Interviewer: The target is the EH domain of Aspergillus fumigatus actin cytoskeleton-regulatory complex protein pan1.

Target sequence: DQAKFEQLFKSAVGDSQTMDGEKAKELLLRSRLPGSELSKIWVLSDTTKSGQLFFPEFALAMYLCNLRITGRELPSTLPDKIKNEVSGM

Starting binder: SSEEKFKKALDKYLELPDEFLEMVALASIFIYKQFLREYGKLSEKTFELFKTDFELIILAFEKKGLKEAAEEVKKAYNEEFNN

Here is the predicted structure of the unmutated complex.
């Protein structure tokens, strides 16, 4: 149920409705991935280029962590290449 | 071998903090649904990759003794893959 996932996000961000970069970094470090990979994941996830993650971007960041945890490559870009990258994943 | 890759991924999931693995699972379900909504249909390869990940995550939760988390992902899995 996605309601639980939204609740976890809301708990992490409180009233702000977005997750700032420092909070996201703290969370993403728990993936045990190298910082260089987390930086790439952040760039791909911050699709609005706002320096903050809204709920869908946070979900994307977690999914991208999963790709690396399972040994798969990150896509080079997401917005315009999602259609092509989905087949390659 | 594919059994070897399966075990490597499982081991990595088992190493993750429990709460983080739960976020990975729920995020992956959300993203899968967004891809399906956006494209209407996923390639066979992409569909199977999501399915395999969910199966491994469920197994990881079971091995961690986290029955509630495993059941939650199983519900989402059955809705999407074994409905």
């Amino acid at each position: 149920d996605q309601a639980k996932f939204e609740q976890l996000f809301k708990s992490a961000v409180g009233d702000s409705q977005t997750m700032d970069g420092e909070k996201a970094k703290e969370l993403l470090l728990r993936s045990r991935l190298p910082g260089s990979e987390l930086s790439k994941i952040w760039v791909l996830s911050d699709t609005t280029k706002s320096g903050q993650l809204f709920f869908p971007e946070f979900a994307l960041a977690m999914y991208l962590c999963n790709l690396r945890i399972t040994g798969r490559e990150l896509p080079s870009t997401l917005p315009d290449k999602i259609k092509n990258e989905v087949s390659g994943m | 071998s594919s059994e070897e890759k399966f075990k490597k991924a499982l081991d990595k999931y088992l190493e993750l903090p429990d709460e983080f693995l739960e976020m990975v699972a729920l995020a992956s379900i959300f993203i899968y649904k967004q891809f399906l909504r956006e494209y209407g249909k996923l390639s066979e390869k992409t569909f199977e990759l999501f399915k395999t990940d969910f199966e491994l995550i469920i197994l990881a939760f079971e091995k961690k003794g986290l029955k509630e988390a495993a059941e939650e992902v199983k519900k989402a899995y059955n809705e999407e893959f074994n409905n």

All structures and binding effects here are computed, not measured.

What does p.Phe20Ile do in the binder's second helix?

Designer: Phe20 rests against target Arg30, Ser31 and Met62. The mutant scores slightly below the start, which remains the incumbent. Isoleucine keeps Arg30 and Ser31 but loses Met62, probably because it lacks the ring's reach.

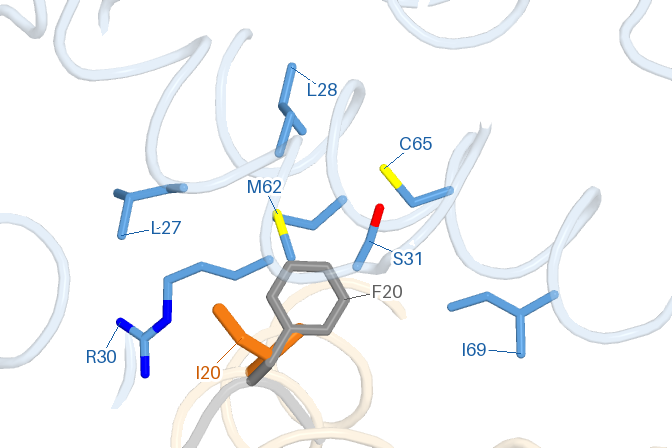
Binder p.Phe20Ile, old side chain gray and new orange, with target Arg30, Ser31 and Met62 in blue. These views use one predicted model apiece and draw its polar contacts as dashes; a bond that most other predictions lack is treated as absent in the text.

Interviewer: And p.Thr46Ile, in helix 3?

Designer: Thr46 has no stable target contact. Predicted binding is essentially unchanged. Isoleucine finds no partner either, which may explain why.

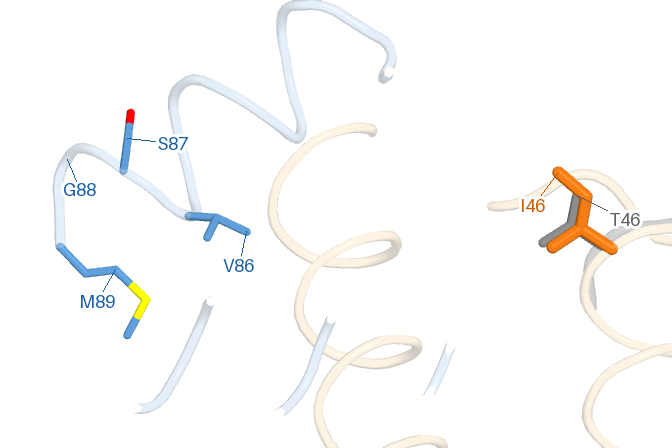
Binder p.Thr46Ile with target Val86 and Met89.

Interviewer: What about p.Tyr39Val, in helix 2?

Designer: Tyr39 touches target Ile82 and hydrogen-bonds to its backbone. The mutant scores about level with the incumbent. Valine meets target Lys81 instead, so that hydrogen bond seems dispensable.

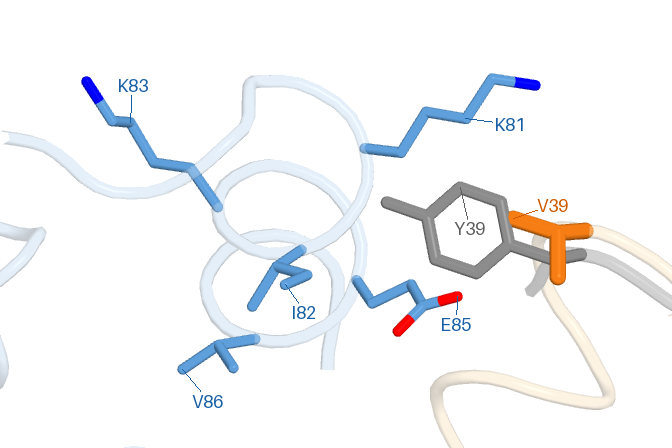
Binder p.Tyr39Val with target Lys81 and Ile82.

Interviewer: Suppose p.Phe20Thr and p.Phe30Ser come together?

Designer: Phe20 contacts target Arg30, Ser31 and Met62; Phe30, along the same helix, nestles among target Gln2, Phe5, Phe55, Pro56 and Ala59. Predicted binding is far weaker. The binder cannot be placed reliably. Small polar groups probably cannot replace the rings' hydrophobic packing, though neither change is isolated.

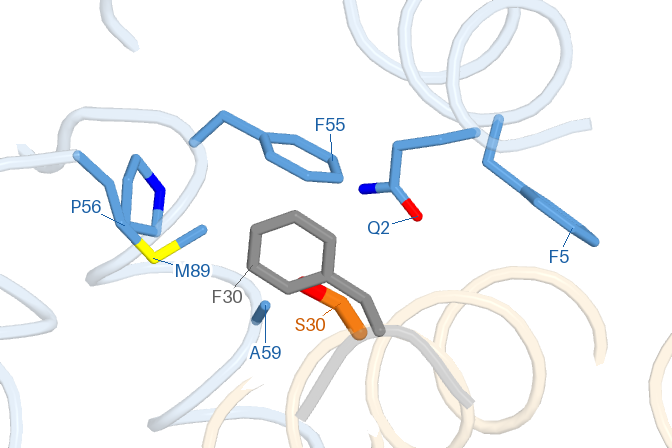
Binder p.Phe30Ser with target Phe5, Phe55 and Pro56.

Interviewer: How does p.Phe50Tyr fare, in helix 3?

Designer: Phe50 leans on target Tyr63. The calculation shows no real preference. Tyrosine only grazes Tyr63, suggesting this contact contributes little.

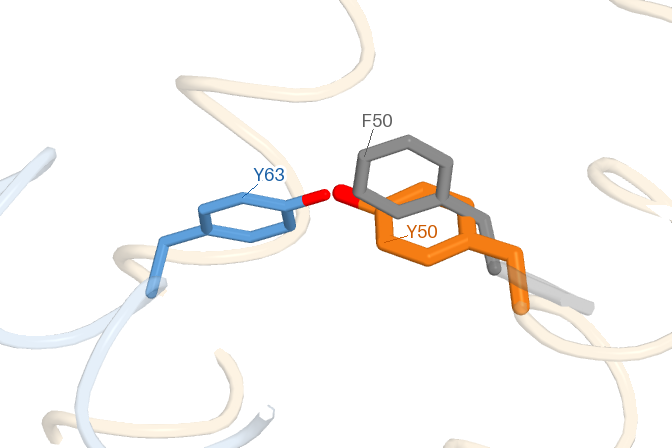
Binder p.Phe50Tyr with target Tyr63.

Interviewer: And p.Glu72Asp, in helix 4?

Designer: Glu72 forms a salt bridge with target Lys4. Predicted binding holds steady, plausibly because the shorter acid keeps that bridge.

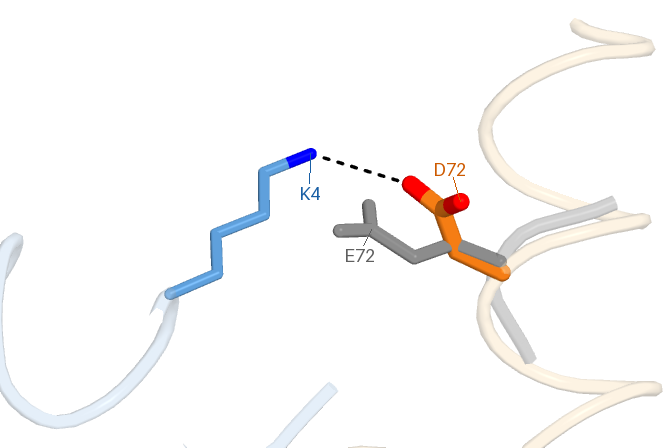
Binder p.Glu72Asp with target Lys4.

Interviewer: What of p.Val24Met with p.Phe50Ile?

Designer: Val24, in helix 2, touches target Asn66, and Phe50 touches target Tyr63. The pair roughly ties the incumbent. Methionine reaches target Met62, Cys65, Asn66 and Ile69, while isoleucine loses Tyr63. A gain and a loss may cancel, or both may matter little.

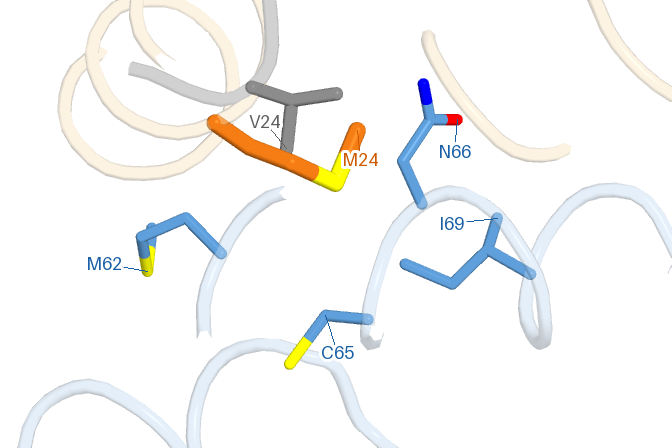
Binder p.Val24Met with target Met62, Cys65, Asn66 and Ile69.

Interviewer: And p.Thr46Leu?

Designer: Thr46 lacks a lasting target partner, and predicted binding hardly moves. Leucine also stays unengaged, so its hydrophobic bulk apparently goes unused.

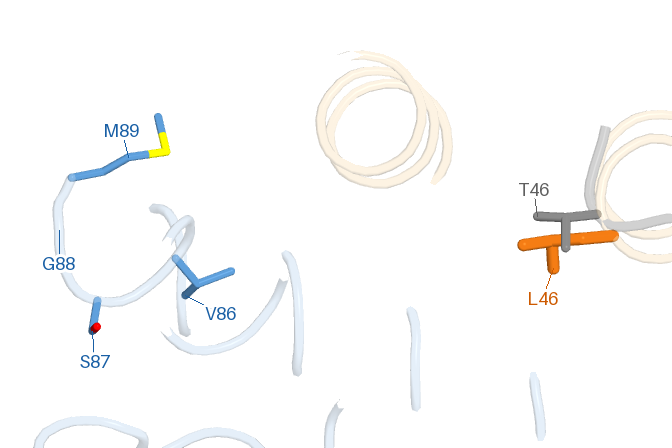
Binder p.Thr46Leu with target Val86 and Met89.

Interviewer: What happens with p.Ser28Leu and p.Phe50Trp?

Designer: Ser28, in helix 2, brushes target Tyr63 and Asn66; Phe50 lies against that same tyrosine. The mutant is neither favored nor disfavored, so the start is still the incumbent. Leucine settles against both target residues, but tryptophan disengages, possibly offsetting any benefit.

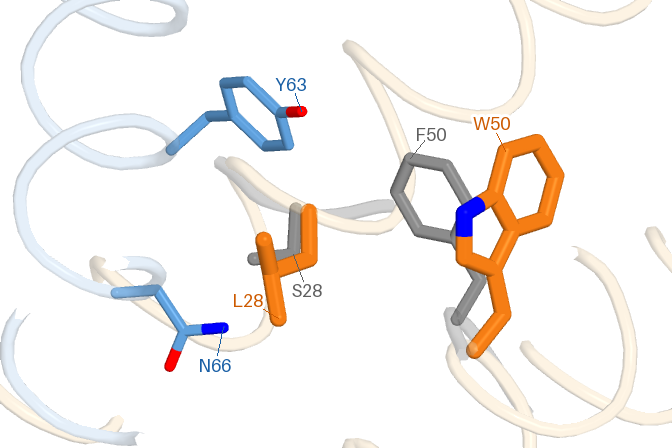
Binder p.Ser28Leu and p.Phe50Trp with target Tyr63 and Asn66.

Interviewer: And p.Lys12Phe with p.Thr46Ser?

Designer: Lys12, in helix 1, touches target Ile69, while Thr46 has no regular contact. This mutant scores slightly above the incumbent and replaces it. Phenylalanine keeps Ile69 and adds target Arg32 and Leu33; serine stays unengaged. Broader nonpolar packing is a plausible reason, but neither change is tested alone.

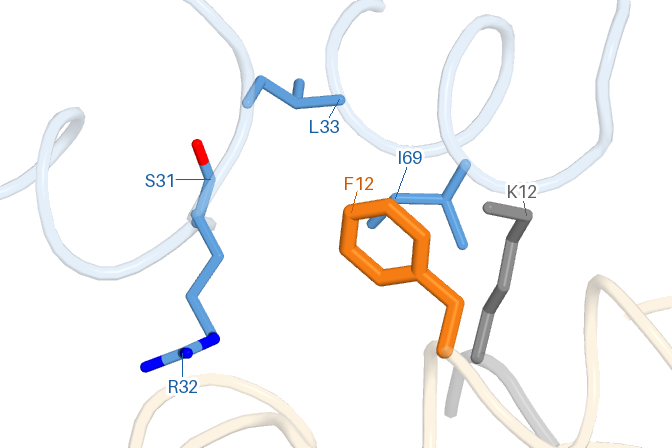
Binder p.Lys12Phe with target Arg32, Leu33 and Ile69.

Interviewer: How about p.Tyr13Leu with p.Glu22Trp?

Designer: Tyr13, in helix 1, hydrogen-bonds to target Asn66 and touches Ile69. Glu22, in helix 2, lies against target Lys4 in a salt bridge. The calculation strongly disfavors the pair, and no trustworthy bound arrangement emerges. Lost polar bonds or tryptophan's bulk could be responsible; the effects cannot be separated.

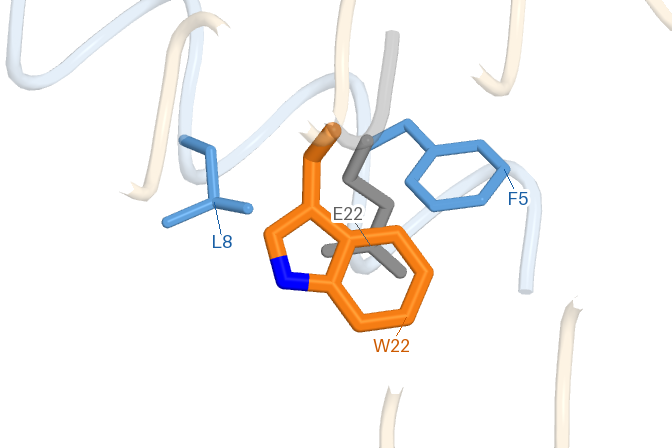
Binder p.Glu22Trp with target Phe5 and Leu8, the old binder overlaid on the new pose.

Interviewer: What does p.Phe35Met do, in helix 2?

Designer: In the incumbent, Phe35 contacts target Ile82. Predicted binding is about the same, so phenylalanine stays. Methionine touches target Tyr63 and Ile82, suggesting a flexible hydrophobic chain can substitute.

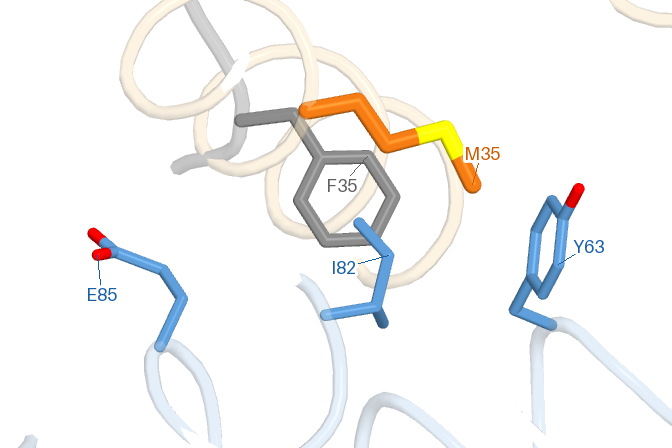
Binder p.Phe35Met with target Tyr63 and Ile82.

Interviewer: And p.Glu38Ala, a turn further along?

Designer: Glu38 sits near target Glu85, another negative charge. Predicted binding is stronger, making this mutant the incumbent. Ala38 rests against target Lys81 and makes a backbone hydrogen bond with it. Relief of charge repulsion probably helps.

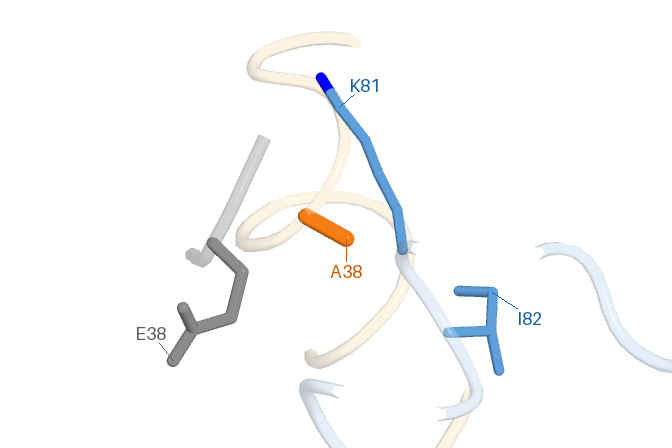
Binder p.Glu38Ala with target Lys81 and Ile82, the old binder overlaid on the new pose.

Interviewer: What about p.Ala27Gly, also in helix 2?

Designer: Ala27 fits against target Phe5, Ala59 and Met62. The change is favored by the calculation and carried forward. Glycine only skims those residues, so local contacts don't explain the result. Elsewhere, binder Gln34, Leu49 and Asp53 gain contacts with target Glu85, Arg72 and Thr70, respectively; perhaps removing the methyl lets the binder settle differently.

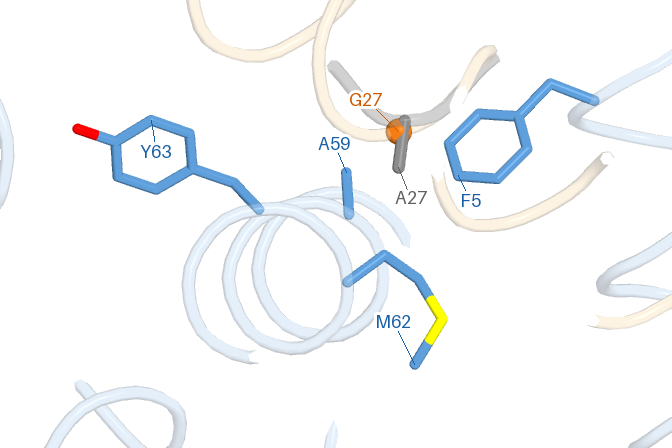
Binder p.Ala27Gly with target Phe5, Ala59 and Met62.

Interviewer: And p.Glu15Tyr with p.Phe20Asn?

Designer: Glu15, in helix 1, grazes target Arg32, while Phe20 now contacts target Leu27, Arg30, Ser31 and Met62. The mutant scores far below the incumbent. The binder shifts: Tyr15 makes a backbone hydrogen bond with target Arg30, Asn20 keeps only Leu27, and binder Phe12 loses target Arg32 and Leu33. Losing the ring is a plausible cause, consistent with the other Phe20 mutants, though Tyr15 may contribute.

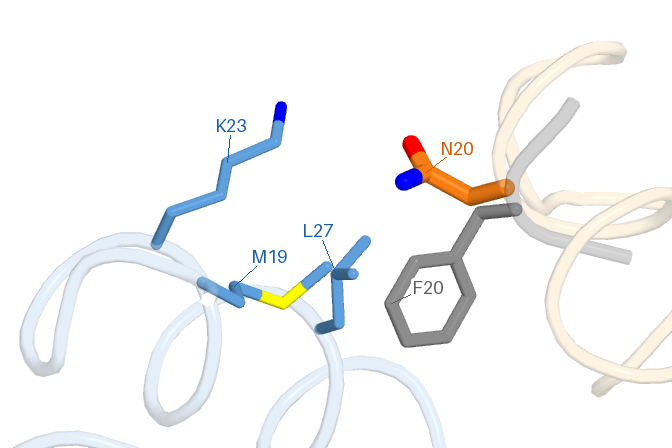
Binder p.Phe20Asn with target Met19, Lys23 and Leu27, the old binder overlaid on the new pose.

Interviewer: Which design comes out best overall?

Designer: The one carrying p.Lys12Phe, p.Ala27Gly, p.Glu38Ala and p.Thr46Ser. It scores far above the start, with a confidently predicted interface.

Final binder: SSEEKFKKALDFYLELPDEFLEMVALGSIFIYKQFLRAYGKLSEKSFELFKTDFELIILAFEKKGLKEAAEEVKKAYNEEFNN

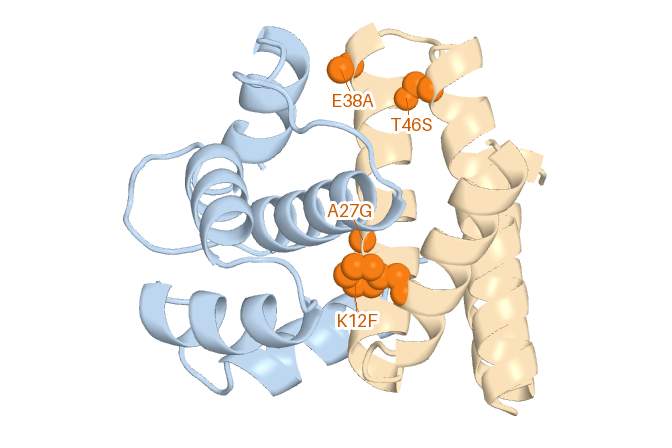
The final complex, target pale blue and binder pale orange, with side chains that differ from the start as orange spheres.

Interviewer: What does this target want from a binder?

Designer: The predictions favor a hydrophobic face on helix 2. Binder Phe20 and Met23 cover target Leu27 and Met62, binder Phe30 meets target Phe5, Phe55 and Pro56, and binder Ile31 and Phe35 adjoin target Tyr63. Binder Tyr13 and Asp53 hydrogen-bond to target Asn66, and Asp53 also pairs with target Arg72.

On the binder, the calculation prefers glycine to alanine at 27, and alanine to glutamate at 38. Phenylalanine at 12 with serine at 46 is slightly favored. Positions 35, 39, 50 and 72 tolerate the replacements tried, and larger hydrophobic chains at 46 bring no gain.

The predictions argue against an acid beside target Glu85. With the caution due to paired changes, they also disfavor small polar replacements for binder Phe20 and Phe30, and leucine at 13 together with tryptophan at 22.